Side-chain swaps in a minibinder against a surface-adhesin protein E-like domain

Target, a surface-adhesin protein E-like domain-containing protein from Betaproteobacteria (possibly one domain of it): MLGLIAVLWLLFASPAYAEQWLQWAQDSDSSSWIDTDSVIERRNHVYYRYQWRYLKTQTSPDGDYDKRQTSAAVDCGAKRSASLKHQLWLQDKPVAELAGHDFITQNLAGTVHAVACLIAEQKKRGTALQLCQYQADINHPICGNTALIQH

Starting minibinder, 75 residues: NNQLLLSILQQLFQVAQASGGGNPEPLKEMAKKLLEEHPSPDVAEFVQLFFKYFYGIDDDADDEFFESLRRLRRQ

Folding the sequences together gives this model.
């Protein structure tokens, strides 16, 4: 049965994007998406972009919008997150750019910040394995520890 | 296999959202099904990481399901 393949095809909500958008949450009026390609870990922080996409146009002092994109950061170990900026769009046209907020401590479970942490960890493991397979053998520092390969 | 892991991630999110995010038991049932289809250490590790980050459940949980994940990951 190819149900997994059918689910992947249903995730193609925006074929015009070069990014890889993954839907991680949904309610009756909106859905939330994370750009899995944007997830990057630098030092103690994971940086990523995510969007809320609305079925009905939202009203705000900064203009009407149907999509809100957030550039964000999370410290997965300290359980702190920040939003760097927000961008509002209406029918794929830019409406406004808004300032974010500094790091706050919060429970990450069930949030897009936890999703970013999960994706960052998976990329770290995939990159280590790929480098080992690509650059040859056990002489590379990453490949010399079989625990890294087995993880 | 990024496409497989993304597909697994999407399925786990759908179940987690349907259960309201608080009860991990329906997610354990979905995870068991996925692991029967793809019984690899990589998938088992990905499932464990999902529970860690999305539900806050540590790797050392005293639970038969999580013990089976640890066993499969060590292959």

The site combines a target strand, L22 to Q26, with a helical stretch, A114 to R125, and the preceding loop around G110. Binder helix 1 meets the strand through L9, Q10 and Q17, and sets F13 against target W24 and V115. Binder helix 3 meets the target helix through F46, L49, F50 and Y53, while its E45 forms a salt bridge with target R125 and its F54 reaches target W24, G110 and V115.

All structures and outcomes here reflect a computational reading of the interface, and none is an experimental measurement. Each design is made from, and compared with, the best so far, called the incumbent. Below, residues belong to the binder unless marked as the target's.

Design 1, F13W/F54A, is predicted to destabilize the complex. In the incumbent, both phenylalanines lie against target W24 and V115, and F54 shares a backbone hydrogen bond with target G110. The variant cannot be placed reliably. Enlarging one ring while deleting the other may spoil a closely fitted hydrophobic cluster, although the two effects cannot be separated.

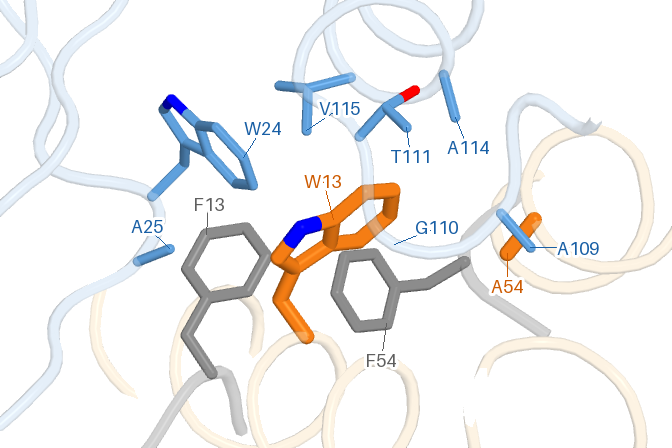
F13W/F54A near target W24, G110 and V115, with old side chains in gray, new ones in orange and target residues in blue. Only one of the repeated predictions is pictured each time, with dashes for its possible hydrogen bonds; the text counts only contacts that most of the models share.

Design 2 carries L49Y, and its predicted affinity is lower. L49 rests against target E121 and R125, whose side chains offer nonpolar stems beneath their charged tips. With tyrosine, no dependable binding mode emerges, suggesting that a long, rigid ring fits here less well than leucine.

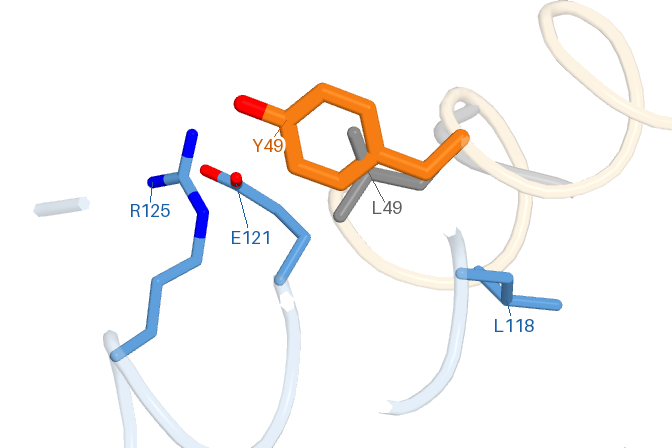
L49Y laid onto the earlier design's pose, beside target L118, E121 and R125.

In design 3, Y55M is predicted to stabilize the complex greatly. Tyrosine and methionine alike only graze target A109, but the binder shifts on the target and F50 loses its packing against target L118. These contacts do not explain the gain; a flexible side chain may let helix 3 settle differently. This design becomes the incumbent.

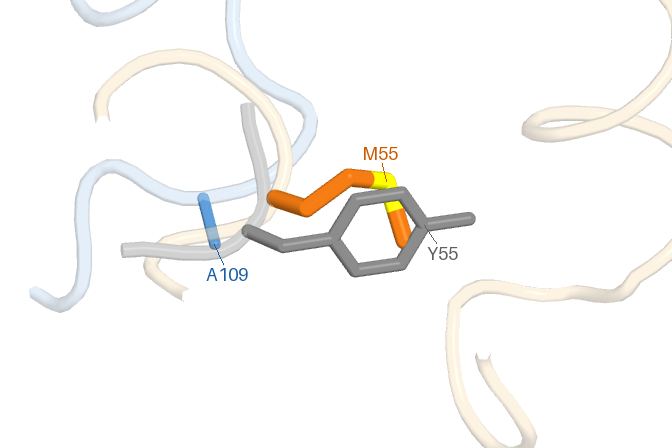
Y55M near target A109, with the old binder laid onto the new pose.

Design 4, L49H/F50L, is predicted to be severely damaging. In the incumbent, L49 contacts target E121, Q122 and R125, whereas F50 only brushes target L118. The variant's placement is uncertain. A polar ring at 49 could disrupt packing on the target helix, and a smaller residue at 50 could loosen the binder's own structure.

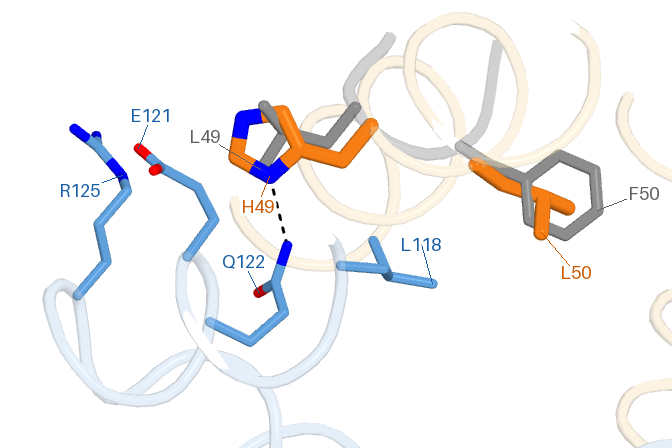
L49H/F50L beside target L118, E121, Q122 and R125.

With N2Q/Q17N, design 5 has higher predicted affinity. Q17 donates or accepts a hydrogen bond at the backbone of target Q26; the shorter N17 bonds to the backbone of both target W24 and Q26 and lies against target A25. A compact amide seems well suited to the strand's exposed backbone groups. Q2 also gains a hydrogen bond to target Q122, where N2 makes only glancing contacts. The binder shifts, bringing L5 onto target Q122, and L9 and F50 onto target L118. Either swap could contribute, and both are carried forward.

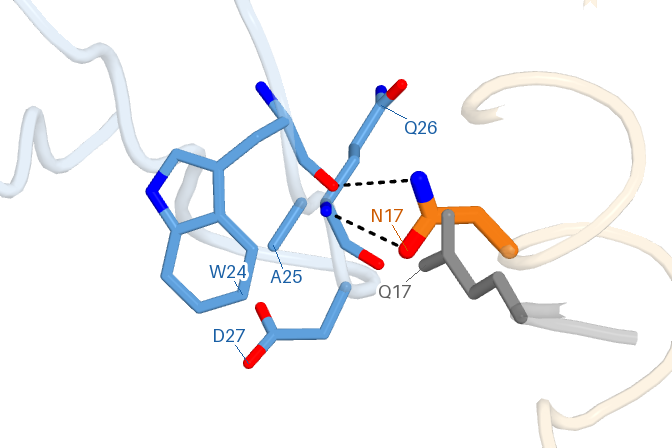
Q17N alongside target W24, A25, Q26 and D27.

Design 6, Q2T, leaves predicted affinity essentially unchanged. Threonine gives up the hydrogen bond to target Q122 and finds no lasting replacement. That bond therefore seems to be worth little, which points indirectly to N17 as the more useful part of the previous pair. The incumbent keeps Q2.

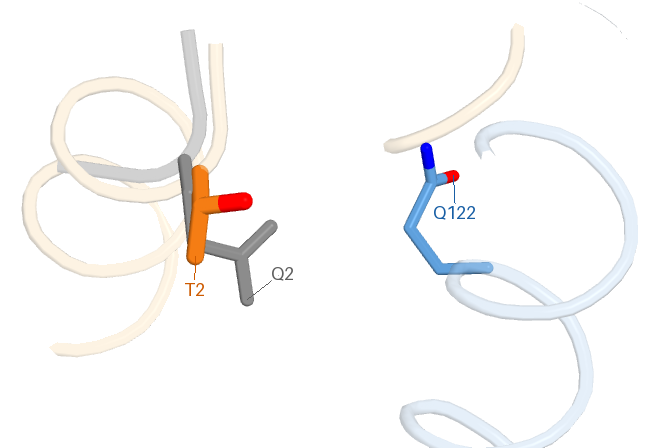
Q2T near target Q122.

The F50Y swap of design 7 is predicted to be damaging. Both rings contact target L118, and R73 moves away from the like charge of target R125, so the contacts offer no clear cause. One possibility is that the added hydroxyl enters nonpolar surroundings without a hydrogen-bond partner.

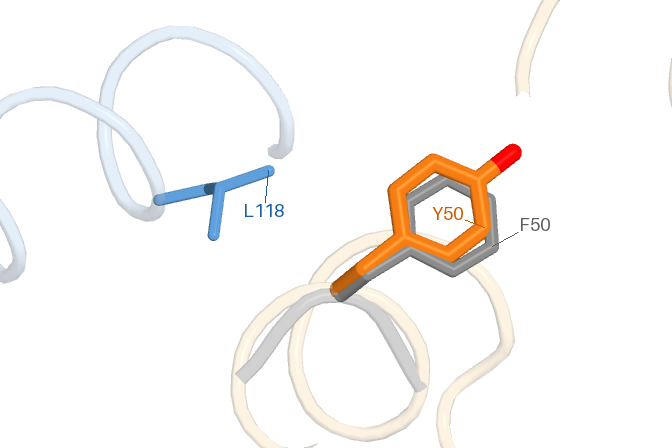
F50Y beside target L118.

Design 8 combines L6Y/D42E and is predicted to be advantageous. L6 scarcely reaches target Q20, L22 and T36, whereas the larger Y6 lies against target Q20 and T36. Similarly, D42 has no persistent partner, but E42, longer by one methylene, meets target Q150. Extra reach plausibly extends the interface at both places, though neither swap is tested alone. Both join the incumbent.

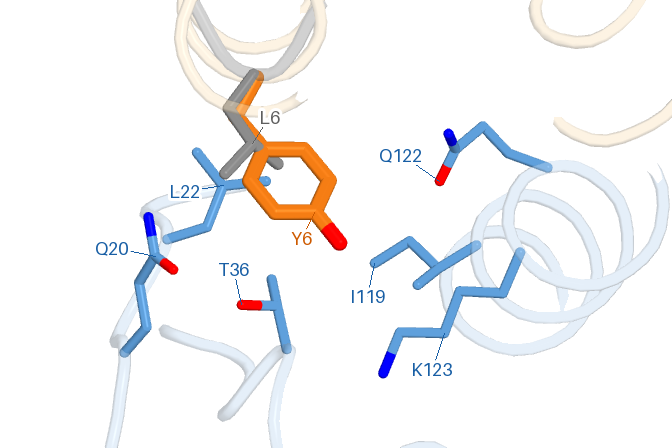
L6Y among target Q20, L22, T36 and I119.

For design 9, F54I/R74M, predicted affinity is much lower. I54 retains the backbone hydrogen bond to target G110 and contacts target A114, V115 and L118, but loses the packing of F54 against target W24 and G110. Position 74 has no stable target contact in either form. Loss of the aromatic pairing with target W24 is the likelier cause, although R74M cannot be excluded.

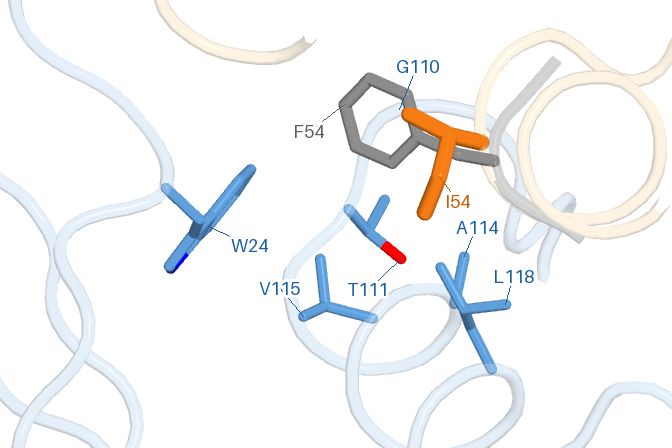
F54I among target W24, G110, A114, V115 and L118.

Design 10, F13K/N17I, is predicted to destabilize the complex strongly. No trustworthy bound arrangement is found, so interpretation rests on the old contacts. Lysine brings a charge to where F13 covers target W24 and V115, and the isoleucine side chain cannot reproduce the hydrogen bonds from N17 to the target strand. Either change might be enough.

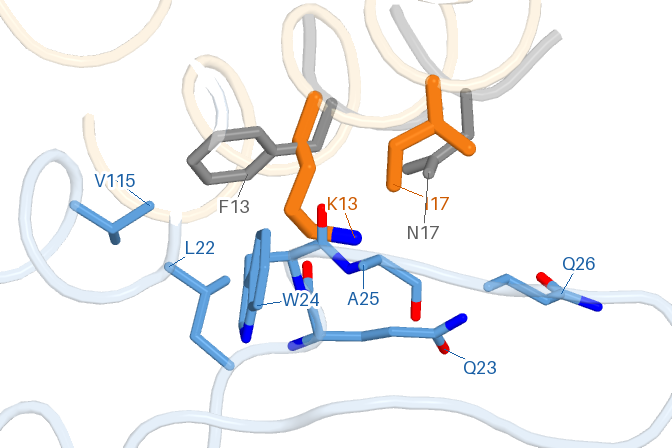
F13K/N17I laid onto the earlier design's pose, near target W24, A25, Q26 and V115.

In design 11, Y53F is predicted to be tolerated, with no clear gain or loss. Phenylalanine covers target C117, L118 and E121 just as tyrosine does. The ring thus appears to supply the useful contact, with the hydroxyl dispensable. Y53 stays in the incumbent.

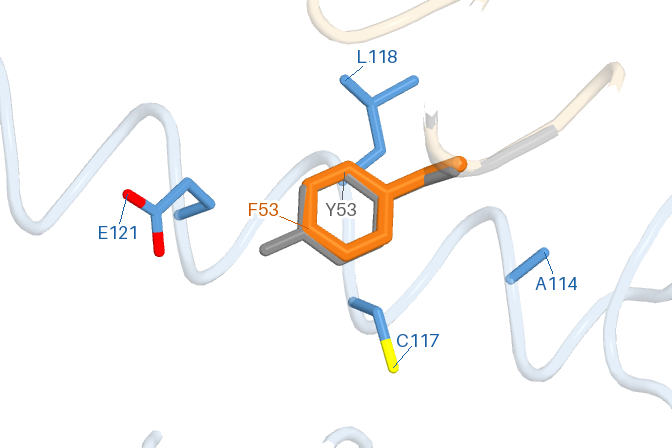
Y53F beside target A114, C117, L118 and E121.

Design 12 introduces A61D/S68E, and predicted affinity stays about level. Position 61 lies in a loop and position 68 in helix 4, and neither engages the target consistently before or after. The added carboxylates probably face solvent. Neither swap is retained.

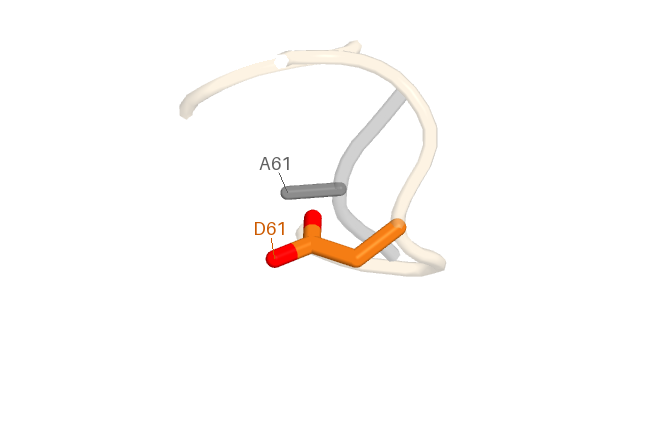
A61D, with no target residue close enough to be drawn.

The Q2R/F13D pair in design 13 is predicted to be highly damaging. In the incumbent, Q2 now only skims target Q122, while F13 still covers target W24 and V115. The variant has no well-defined position on the target. Since position 2 accepts threonine, suspicion falls mainly on the aspartate, which removes a ring and would be costly to bury in a hydrophobic patch.

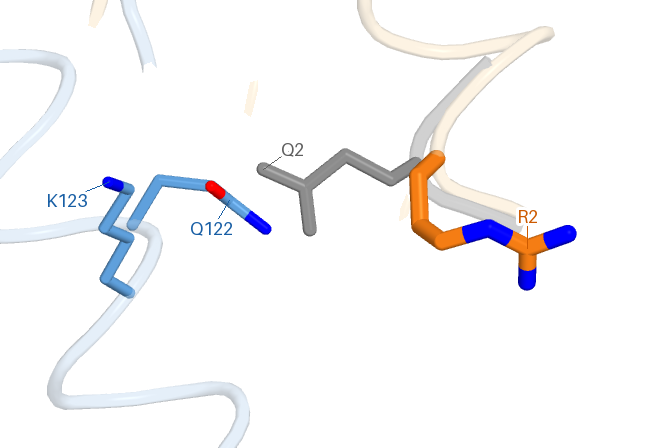
Q2R laid onto the earlier design's pose, near target Q122 and K123.

Design 14, L9V/R73H, has far lower predicted affinity. L9 spans target L22 in the strand and target L118 in the helix, but the shorter V9 reaches only the former. The binder shifts, separating L5 from target Q122, Y6 from target T36, and Q10 from target L22. H73 eases the like-charge pairing with target R125, yet any benefit seems outweighed by the loosening of helix 1.

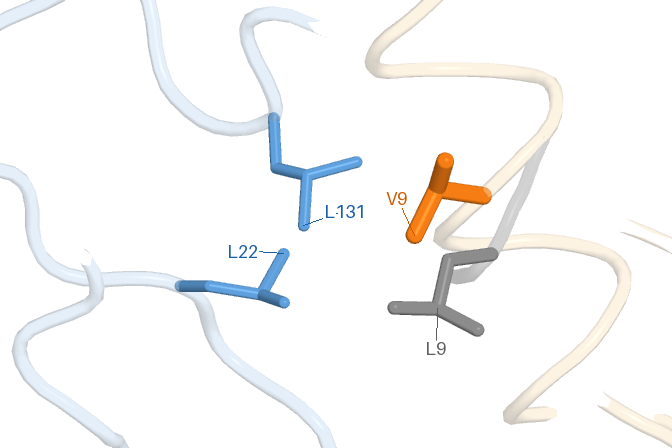
L9V with target L22 and L131, the old binder laid onto the new pose.

In design 15, L9M/L49Y is predicted to destabilize the complex markedly. M9 contacts target L118 and I119 but leaves target L22, so it too fails to link strand and helix. Y49 keeps target E121 while losing target Q122 and R125. N17 also loses its contact with target A25 and its hydrogen bond to target Q26. L49Y is already unfavorable alone in design 2, leaving the share due to methionine uncertain.

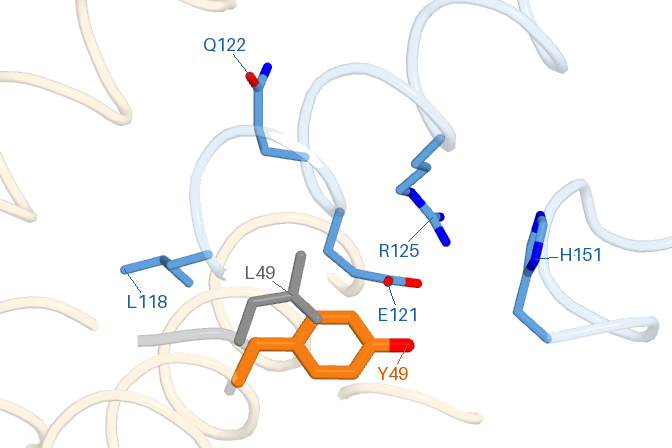
L49Y beside target L118, E121, Q122, R125 and H151.

Design 16, R74K, is predicted to be neutral. Neither side chain holds a contact with the target from this helix 4 position, and the swap preserves the positive charge. The incumbent is unchanged.

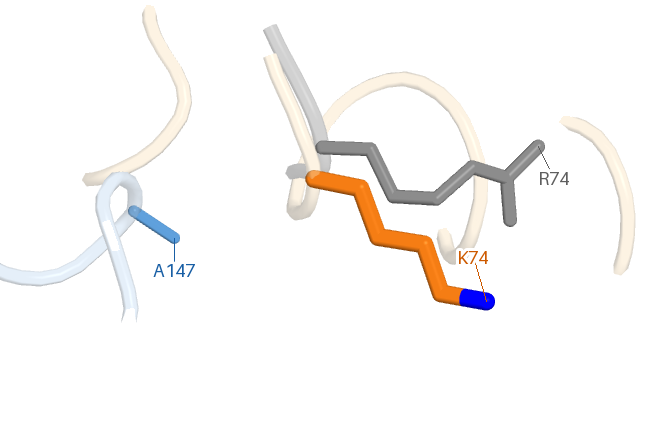
R74K near target A147.

With Y53N/R73Y, design 17 shows lower predicted affinity. The small, polar N53 still touches target L118 but no longer covers target C117 and E121. Y73 removes the charge near target R125 without forming a lasting contact. Given the tolerance of phenylalanine at 53, loss of the ring is a reasonable explanation, though the pair does not isolate it.

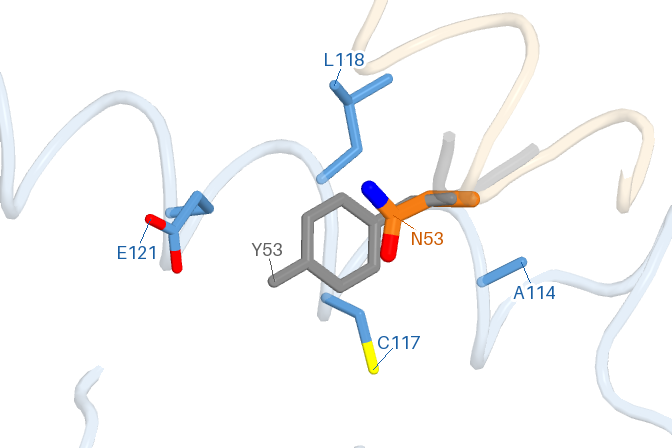
Y53N beside target A114, C117, L118 and E121.

Design 18, G56P, is predicted to be damaging. The loop glycine makes only marginal contact with target A109, whereas proline sits against it, so lost contact does not account for the result. Proline may instead restrict a backbone conformation that the loop needs after helix 3.

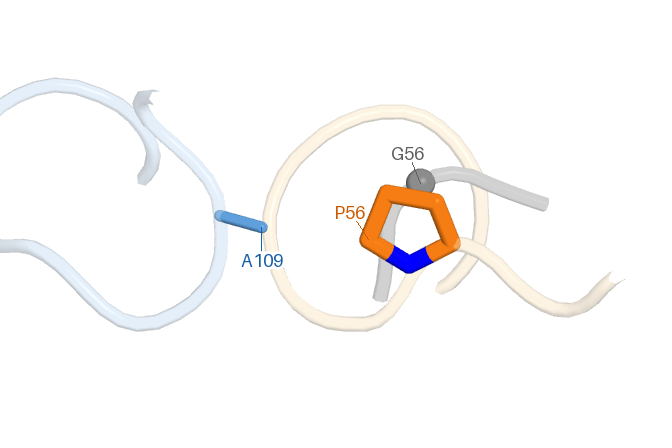
G56P near target A109.

The best overall is design 8, which carries N2Q/L6Y/Q17N/D42E/Y55M. Its interface is modelled with confidence, and its predicted affinity is much higher than that of the start.

Its sequence is: NQQLLYSILQQLFQVANASGGGNPEPLKEMAKKLLEEHPSPEVAEFVQLFFKYFMGIDDDADDEFFESLRRLRRQ

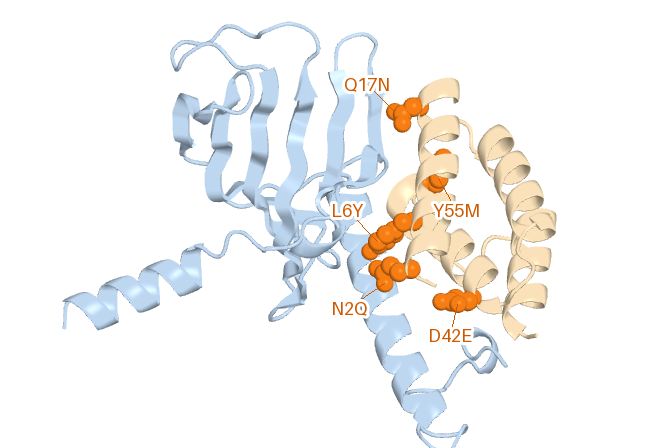
The whole final complex, with the target in pale blue, the binder in pale orange and side chains that differ from the start as orange spheres.

The predictions favor a binder that holds the target's strand and helix together through closely fitted hydrophobic side chains. These are phenylalanines at 13 and 54 against target W24 and V115, a leucine at 9 spanning target L22 and L118, and a leucine at 49 against target E121, Q122 and R125. Position 50 does better with phenylalanine than tyrosine, whereas 53 accepts either ring. Around this core, the favored design has a short amide at 17 for the target strand's backbone and longer side chains at 6 and 42, all introduced in paired swaps. Methionine at 55 brings a large predicted gain despite little direct contact, and E45 keeps a salt bridge to target R125 whose value is untested.

The predictions argue against tyrosine at 49 or 50 and proline at 56. With the caution due to paired swaps, they also disfavor charge at 13, loss of the ring at 53 or 54, histidine at 49, a nonpolar residue at 17, and a side chain at 9 that reaches only one side of the site. Positions 2, 61, 68 and 74 each tolerate a swap with little predicted effect and appear to offer the most freedom.